User: The target is an HPr domain-containing protein from Thermococcus: MKIRKKVVVKNPEGLHARPASELVKALLGVSSEVYIVYKGMKANAKSILNILSLGVDPGAEVEVIVSGEDAEKVIEIVEGILDGEAKK

The starting antibody Fv, with chains H: and L: each numbered sequentially, is: VH: EVQLVESGGGLVQPGGSLRLSCAASGFTSDQYLDHWVRQSPGKGLEWVARIFPYGSTRRYADSVKGRFTISADTSKNTAYLQMNSLRAEDTAIYYCSRRPIREKPGDEYWGQGTLVTVSS VL: DIQMTQSPILLSASVGDRVTITCRASQDVSYLFAWYQQRTNGSPRLLIYSALKLQSGVPSRFSGSRSGTDFTLTISSLQPEDEADYYCQQRWRPPYTFGAGTKVEIK

Predicted starting complex, target first:
């Protein structure tokens, strides 16, 4: 099953080092394929280097693409990180 | 055995507070989403809040925002719902539900529910 | 908020009948959609996840389908133990709203 969803990155750190690291760690051992598309560039969300190369700043809109049996759970997790808050 | 057990329900006056607990046991995954869902005769099933403990993200229904706080203690494998400024319309059976990640794709578990009654 | 309009509210049928319950979302929710069963005095039980997929341990007489924003739960041959309330839920966007429910009763 393939799910595509547009998400605005509300995390005040965008998708930079800490949120990118959290995303890769959350997807560890997930069987679904996960991609983030931004400005025509497609990044493997399981690769920290791919994510960082996108240069996603706060307020940007990305497309999240999840393919697999657990796509429903996985897309909710990805959104949670993209919507995350500055740590307090 | 995999189990979720809610506790902390009871009778409370309007404006009062309660803290619900959802104790989990038998789960092997350390990554999951926990939800609180309530059920009342007037409103049926209503999603209340979600926590993803790993990413420290929380979401709330508008009806409870600012009054309820979802939290988790991962060392005790327990989720909490702190309910403040309770109103009569908060009267419901409160269920916790867990969706483990990296288990079977459809895996989802529910507790038995705990009754909260807000009345004078 | 995404509204979930469920019909019928009450369905009375005989053992062996094919039963169909429908749910319409007020906007696109893709396949992020679930069906639940709740028996008297029980907790909700997941039947169908991702609109189409049968949950482990659920009898194969249950199935789900999607056409745009219209979703259907089908029981191919109603059994006595299927007497329950049935709820749909969208899982696309918080608040993750439920339908009002369908009571299925045996004649």
């Amino acid at each position: 099953m393939k799910i595509r969803k547009k998400v605005v990155v509300k995390n005040p750190e965008g998708l930079h080092a800490r949120p990118a690291s959290e995303l890769v760690k959350a997807l560890l051992g997930v069987s679904s394929e996960v991609y983030i598309v931004y400005k025509g560039m497609k990044a493997n969300a399981k690769s920290i280097l791919n994510i960082l190369s996108l240069g996603v700043d706060p307020g940007a809109e990305v497309e999240v693409i999840v393919s697999g049996e657990d796509a429903e759970k996985v897309i909710e997790i990805v959104e949670g990180i993209l919507d995350g808050e500055a740590k307090k | 055995e995999v189990q979720l057990v809610e506790s902390g329900g009871g009778l409370v006056q309007p404006g009062g507070s309660l803290r619900l607990s959802c104790a989990a046991s038998g789960f092997t995954s350390d990554q999951y989403l926990d939800h609180w869902v309530r059920q009342s005769p007037g409103k049926g099933l209503e999603w209340v809040a979600r926590i993803f403990p790993y990413g420290s993200t929380r979401r709330y229904a508008d009806s409870v925002k600012g009054r309820f706080t979802i939290s988790a203690d991962t060392s005790k494998n327990t989720a909490y719902l702190q309910m403040n400024s309770l109103r009569a319309e908060d009267t419901a059976i409160y269920y916790c539900s867990r969706r483990p990640i990296r288990e079977k794709p459809g895996d989802e578990y529910w507790g038995q529910g705990t009754l909260v009654t807000v009345s004078s | 908020d995404i509204q979930m309009t469920q019909s019928p509210i009450l369905l009375s049928a005989s053992v062996g009948d094919r039963v169909t319950i429908t749910c319409r979302a007020s906007q696109d929710v893709s396949y992020l959609f679930a069906w639940y069963q709740q028996r008297t005095n029980g907790s909700p039980r997941l039947l169908i996840y991702s609109a189409l997929k049968l949950q482990s341990g659920v009898p194969s007489r249950f199935s789900g389908s999607r056409s745009g924003t219209d979703f259907t739960l089908t029981i191919s041959s109603l059994q006595p133990e299927d007497e329950a309330d049935y709820y749909c839920q969208q899982r696309w966007r918080p608040p993750y709203t439920f339908g009002a429910g369908t009571k299925v009763e045996i004649k």

Advisor: All structures and binding effects here are computed predictions, not experimental measurements.

User: Does the variant with valine in place of H:Phe52, asparagine in place of H:Asp107 and glycine in place of L:Trp92 gain or lose predicted affinity?

Advisor: It loses predicted affinity. H:Val52 still touches target Ile77 and adds Gly80, but H:Asn107 drops the backbone hydrogen bond to target Lys73. L:Gly92 keeps its backbone bond to target Lys5 but has no ring to rest against it. Either loss could contribute.

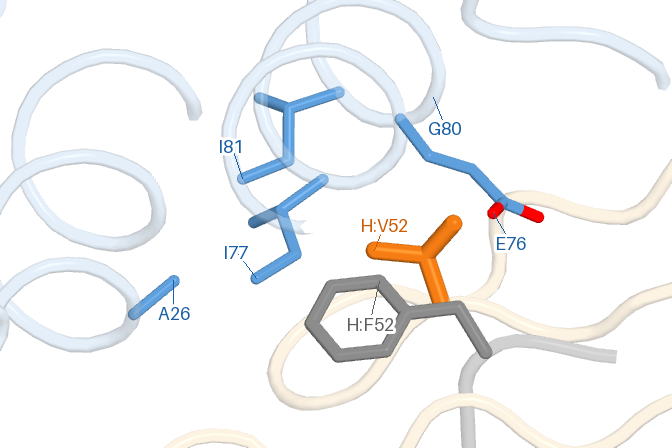
Valine in place of H:Phe52 near target Ile77 and Gly80, with the old side chain gray, the new orange and target residues blue. In every panel, a dashed line is a polar contact in that particular model; a bond that most other predictions lack is treated as absent in the text.

User: Which is predicted to bind more tightly, the starting design or a variant with phenylalanine in place of H:Arg50, glutamate in place of H:Asp107 and lysine in place of L:Tyr31?

Advisor: The starting design, by a wide predicted margin. The variant has no reliable placement. Phenylalanine cannot reproduce H:Arg50's salt bridge to target Glu76, and the other substitutions may disturb contacts with target Lys73, Met1 and Ile3.

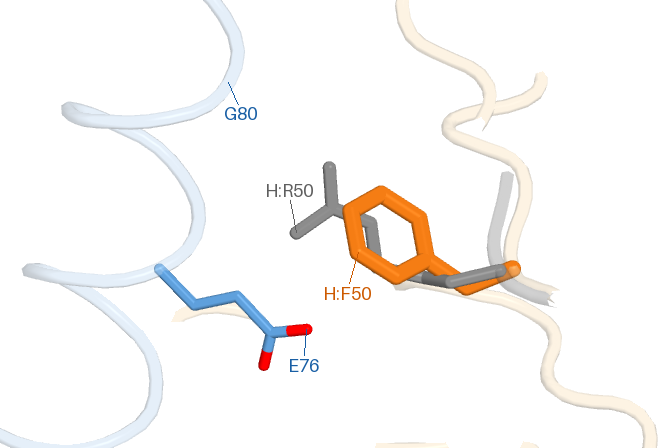
Phenylalanine in place of H:Arg50, overlaid on the earlier pose near target Glu76.

User: With lysine in place of H:Arg99, valine in place of H:Pro105 and tyrosine in place of L:Arg93, would modelled binding get stronger?

Advisor: No, it is predicted to weaken greatly, leaving the new contacts uncertain. H:Arg99 bridges target Glu72 and Glu76, and H:Pro105 lies against target Glu69 and Asp70. Disturbing these may outweigh any relief of repulsion between L:Arg93 and target Lys5.

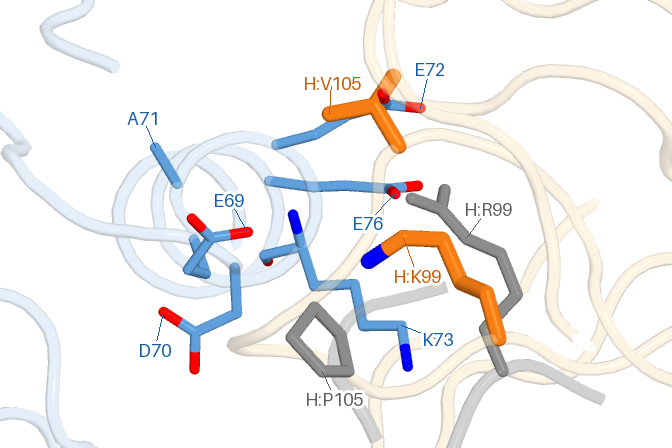
Valine in place of H:Pro105 and lysine in place of H:Arg99, overlaid on the earlier pose near target Asp70, Glu72 and Glu76.

User: What do serine in place of H:Tyr54 and glutamate in place of H:Arg99 do to binding?

Advisor: They severely impair predicted binding, and no dependable pose emerges. Serine removes the ring that meets target Lys25 and Ala26, while glutamate would probably repel target Glu72 and Glu76.

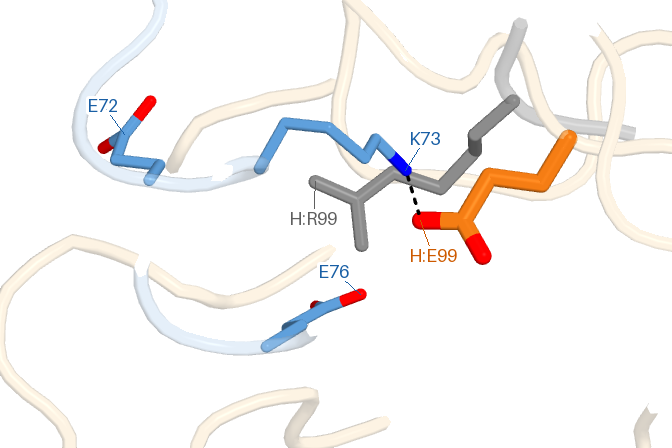
Glutamate in place of H:Arg99, with target Glu72, Lys73 and Glu76.

User: Are lysine in place of H:His35 and tyrosine in place of H:Pro105 expected to make a better or worse binder?

Advisor: A far worse one in the predictions, with no clear docking position. H:His35 only grazes target Glu76. Lysine may fit poorly there, or losing proline may loosen the CDR-H3 backbone that bonds to target Lys73.

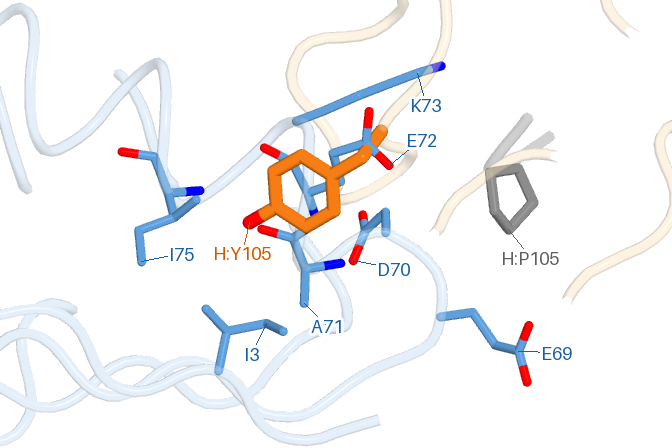
Tyrosine in place of H:Pro105, overlaid on the earlier pose near target Glu69, Asp70 and Lys73.

User: Do serine in place of L:Arg91 and leucine in place of L:Arg93 affect binding at all?

Advisor: Yes, they sharply weaken computed binding. L:Ser91 loses the salt bridge to target Glu72, and L:Leu93 hardly reaches target Lys5. The binder shifts, giving up heavy-chain contacts with target Lys25, Asp70 and Lys73. The lost charge pair probably matters more than the repulsion removed at Lys5.

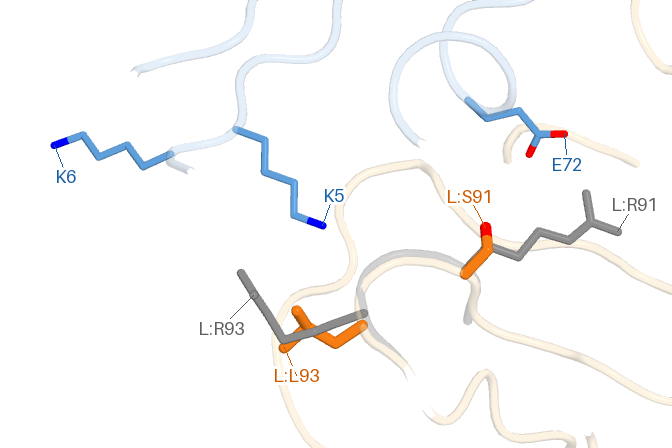
Serine in place of L:Arg91 and leucine in place of L:Arg93, with target Lys5, Lys6 and Glu72.

User: Is computed affinity gained or lost with tryptophan in place of H:Lys104 and asparagine in place of L:Arg91?

Advisor: Much predicted affinity is lost, and the pose is unresolved. Neutral asparagine cannot form a salt bridge with target Glu72, and bulky tryptophan might disrupt the backbone bond from H:Lys104 to target Lys73.

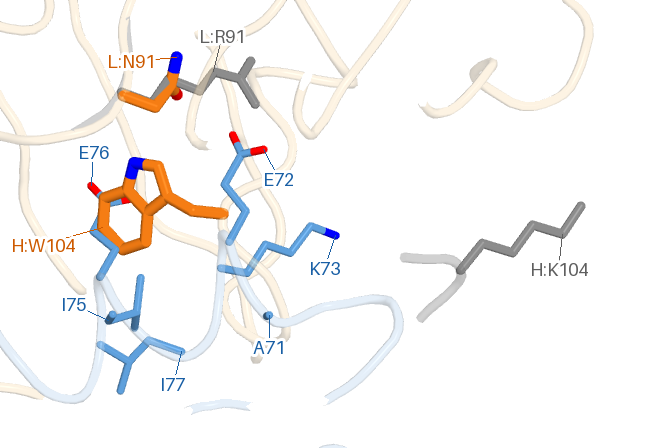
Tryptophan in place of H:Lys104 and asparagine in place of L:Arg91, overlaid on the earlier pose near target Glu72 and Lys73.

User: Which is expected to bind more tightly, the best design so far or a variant with asparagine in place of H:Gly106 and glycine in place of L:Leu32?

Advisor: The best design so far, still the starting one, is predicted to bind far more tightly. The variant's contacts are uncertain, but glycine removes the side chain covering target Ile3. H:Gly106 scarcely meets target Lys73, so its role may be to let the loop turn.

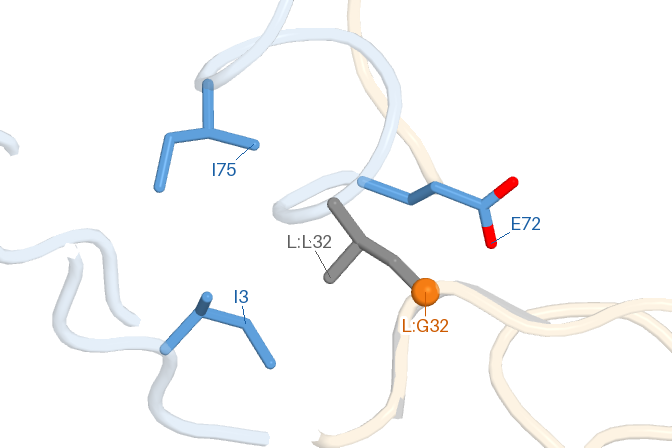
Glycine in place of L:Leu32, overlaid on the earlier pose near target Ile3 and Glu72.

User: Would tyrosine in place of H:Phe52, leucine in place of H:Tyr54 and glycine in place of H:Arg99 strengthen predicted binding?

Advisor: No, modelled binding becomes much weaker, without a trustworthy pose. Glycine cannot bridge target Glu72 and Glu76, a plausible cause, though altered packing at target Ile77, Lys25 and Ala26 could contribute.

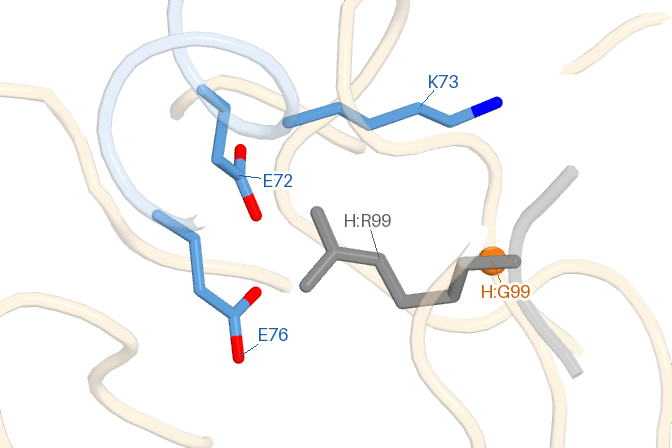
Glycine in place of H:Arg99, overlaid on the earlier pose near target Glu72 and Glu76.

User: Explain what tyrosine in place of both H:Lys104 and H:Asp107, with histidine in place of L:Arg91, does to binding.

Advisor: The combination greatly impairs predicted binding and cannot be placed reliably. The rings may crowd the loop whose backbone holds target Lys73, and histidine, shorter and mostly neutral, is probably a poor partner for target Glu72.

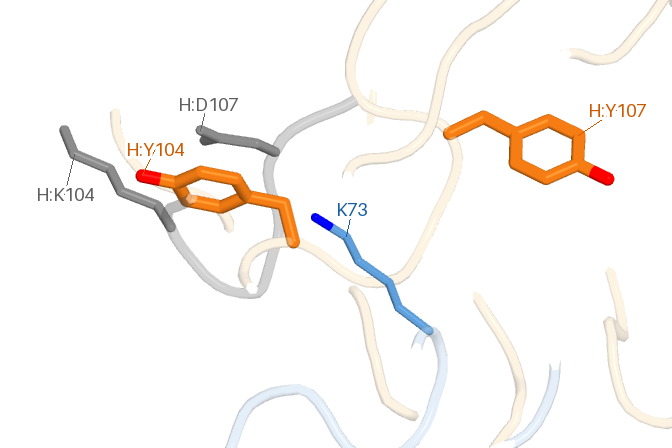
Tyrosine in place of H:Lys104 and H:Asp107, overlaid on the earlier pose near target Lys73.

User: Is the binder predicted to be better or worse with threonine in place of L:Phe33 and histidine in place of L:Lys53?

Advisor: Neither; predicted binding stays comparable, and the substitutions are not kept. L:Thr33, like phenylalanine, only brushes target Glu72. L:His53 still touches target Met1 and Glu69 but loses the Glu69 salt bridge. H:Arg99's bridge to target Glu72 and H:Tyr54's contact with target Lys25 also go. New packing by L:Leu32 on target Glu72 and L:Leu52 on target Met1 may compensate.

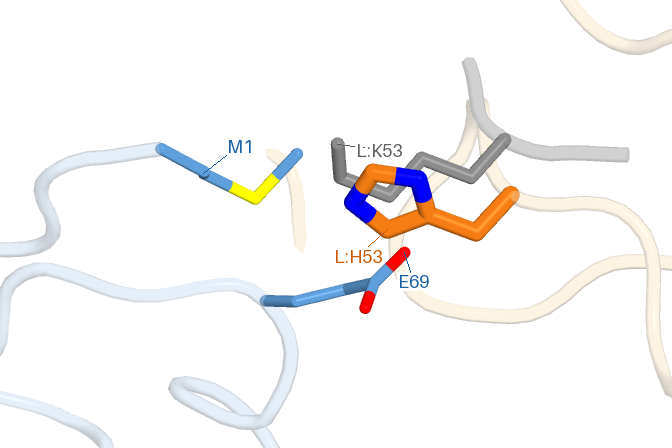
Histidine in place of L:Lys53, with target Met1 and Glu69.

User: Do arginine in place of H:Phe52 and glycine in place of H:Tyr54 change binding at all?

Advisor: Yes, they are expected to weaken it drastically, and the binder's position is uncertain. Arginine would bring charge beside hydrophobic target Ile77, while glycine leaves no side chain for target Lys25 and Ala26.

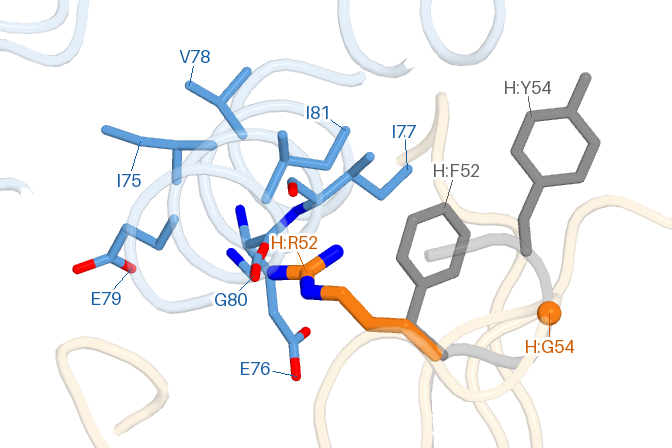
Arginine in place of H:Phe52 and glycine in place of H:Tyr54, with target Ile77, Gly80 and Ile81.

User: Does the variant with threonine in place of H:Arg58 and leucine in place of H:Ile101 lose or gain modelled affinity?

Advisor: It gains predicted affinity and becomes the best design so far. Where isoleucine meets only target Ile77, H:Leu101 also lies against Lys73 and Glu76, and H:Phe52 now reaches target Gly80. Leucine's different branching may suit this helix better. Neither H:Arg58 nor H:Thr58 makes a lasting contact, although an indirect effect remains possible.

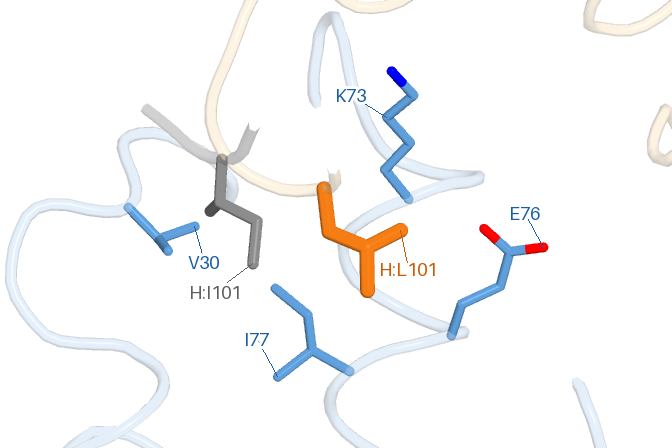
Leucine in place of H:Ile101, with target Lys73, Glu76 and Ile77.

User: Which is predicted to bind more tightly, that design or a variant adding methionine in place of H:Leu33, valine in place of H:Gly55 and aspartate in place of H:Glu103?

Advisor: The variant has the tighter predicted binding, so all three substitutions carry forward. H:Gly55 only skims target Gly80, whereas H:Val55 settles against target Ile81. Though not tested alone, that hydrophobic contact is a likely explanation, since H:Met33 keeps the packing on target Glu76 and H:Asp103, like glutamate, has no stable contact.

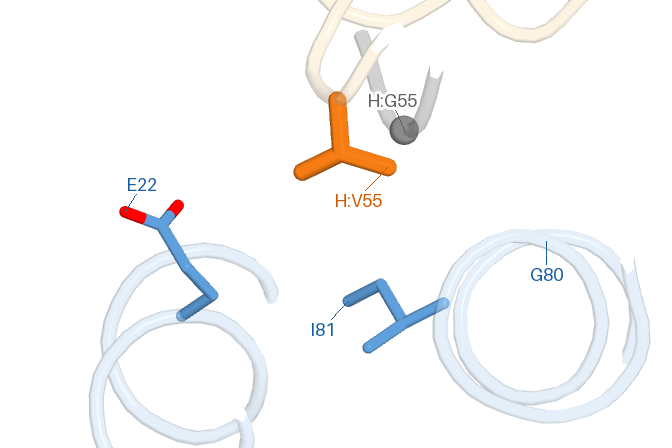
Valine in place of H:Gly55, with target Glu22, Gly80 and Ile81.

User: If the binder also carries isoleucine in place of H:Gln31 and alanine in place of H:Thr57, does predicted binding get stronger?

Advisor: Yes, computed binding strengthens, and both are kept. H:Ile31 trades glutamine's hydrogen bond and packing at target Ala26 for contact with Ile77. H:Ala57 gives up threonine's bond to target Gly80 and contact with Gly84, and rests on Asp83. H:Phe52 moves from target Ile77 to Ile81, while H:Tyr54 gains packing and a hydrogen bond at target Glu22. The overall fit may repay the lost bonds.

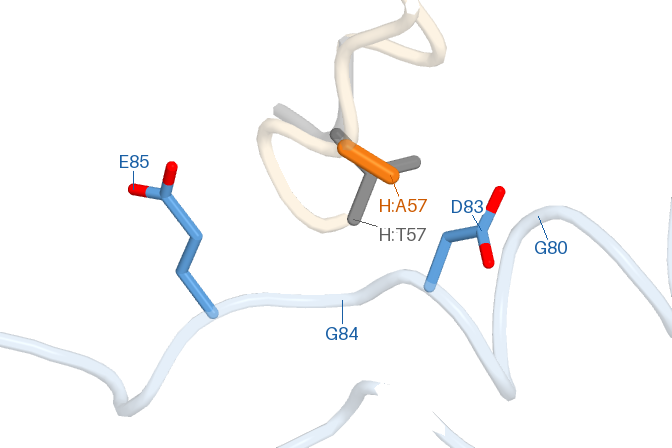
Alanine in place of H:Thr57, with target Gly80, Asp83 and Gly84.

User: What do isoleucine in place of H:Val55, alanine in place of H:Gly106 and glutamate in place of L:Ser30 do to binding?

Advisor: They strongly impair predicted binding relative to the best design so far. H:Ile55 retains target Glu22 and Ile81 but loses valine's contact with Gly84 and backbone bond to Glu85. H:Ala106 and L:Glu30 lose faint contacts with target Lys73 and Ile3. CDR-H3 gains some contacts, but H:Arg99's bridge to target Glu72 and H:Pro100's bond to target Lys73 disappear. Extra bulk in either heavy-chain loop may be responsible.

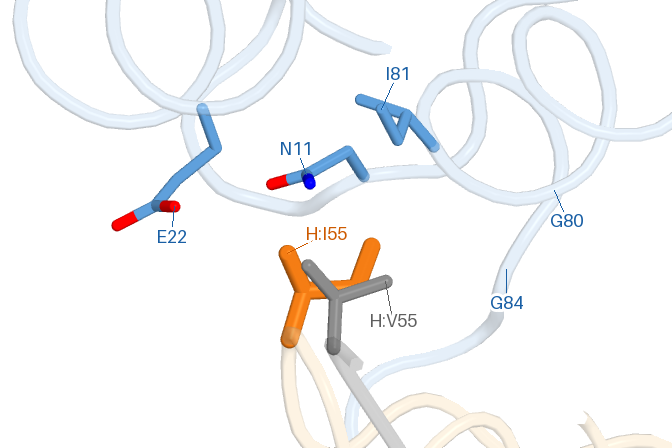
Isoleucine in place of H:Val55, with target Glu22, Ile81 and Gly84.

User: Which design is best overall?

Advisor: The one carrying H:Ile31, H:Met33, H:Val55, H:Ala57, H:Thr58, H:Leu101 and H:Asp103, predicted to bind far better than the start, with a confidently modelled interface: VH: EVQLVESGGGLVQPGGSLRLSCAASGFTSDIYMDHWVRQSPGKGLEWVARIFPYVSATRYADSVKGRFTISADTSKNTAYLQMNSLRAEDTAIYYCSRRPLRDKPGDEYWGQGTLVTVSS VL: DIQMTQSPILLSASVGDRVTITCRASQDVSYLFAWYQQRTNGSPRLLIYSALKLQSGVPSRFSGSRSGTDFTLTISSLQPEDEADYYCQQRWRPPYTFGAGTKVEIK

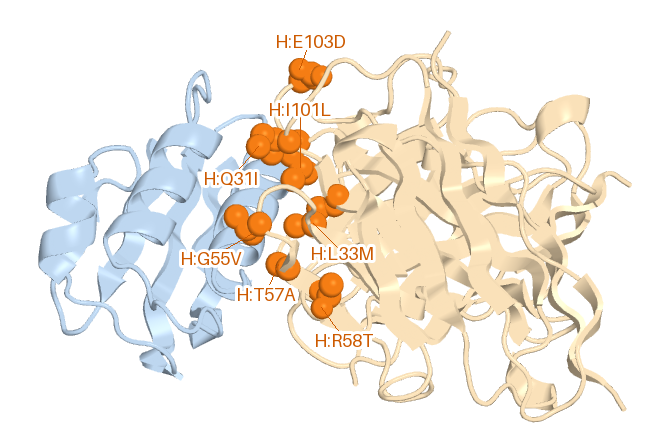
The final complex, with the target pale blue, the binder pale orange and substituted side chains as orange spheres.

User: What does this target want from a binder?

Advisor: The predictions favor arginines facing its acidic residues: H:Arg99 at target Glu72 and Glu76, L:Arg91 at Glu72, and H:Arg50 and H:Arg59 at Asp83. They also favor a CDR-H3 backbone that hydrogen-bonds to target Lys73, with H:Pro105 and H:Gly106 retained.

Around these, they favor hydrophobic and aromatic packing: H:Ile31 and H:Leu101 on target Ile77, H:Phe52, H:Tyr54 and H:Val55 on target Ile81, and L:Tyr31, L:Leu32 and L:Trp92 along target Met1, Ile3 and Lys5.

They argue against replacing H:Arg99 or L:Arg91, adding bulk from H:Lys104 to H:Asp107, or trimming packing residues to glycine. Because every variant combines substitutions, these preferences at individual positions remain inferences.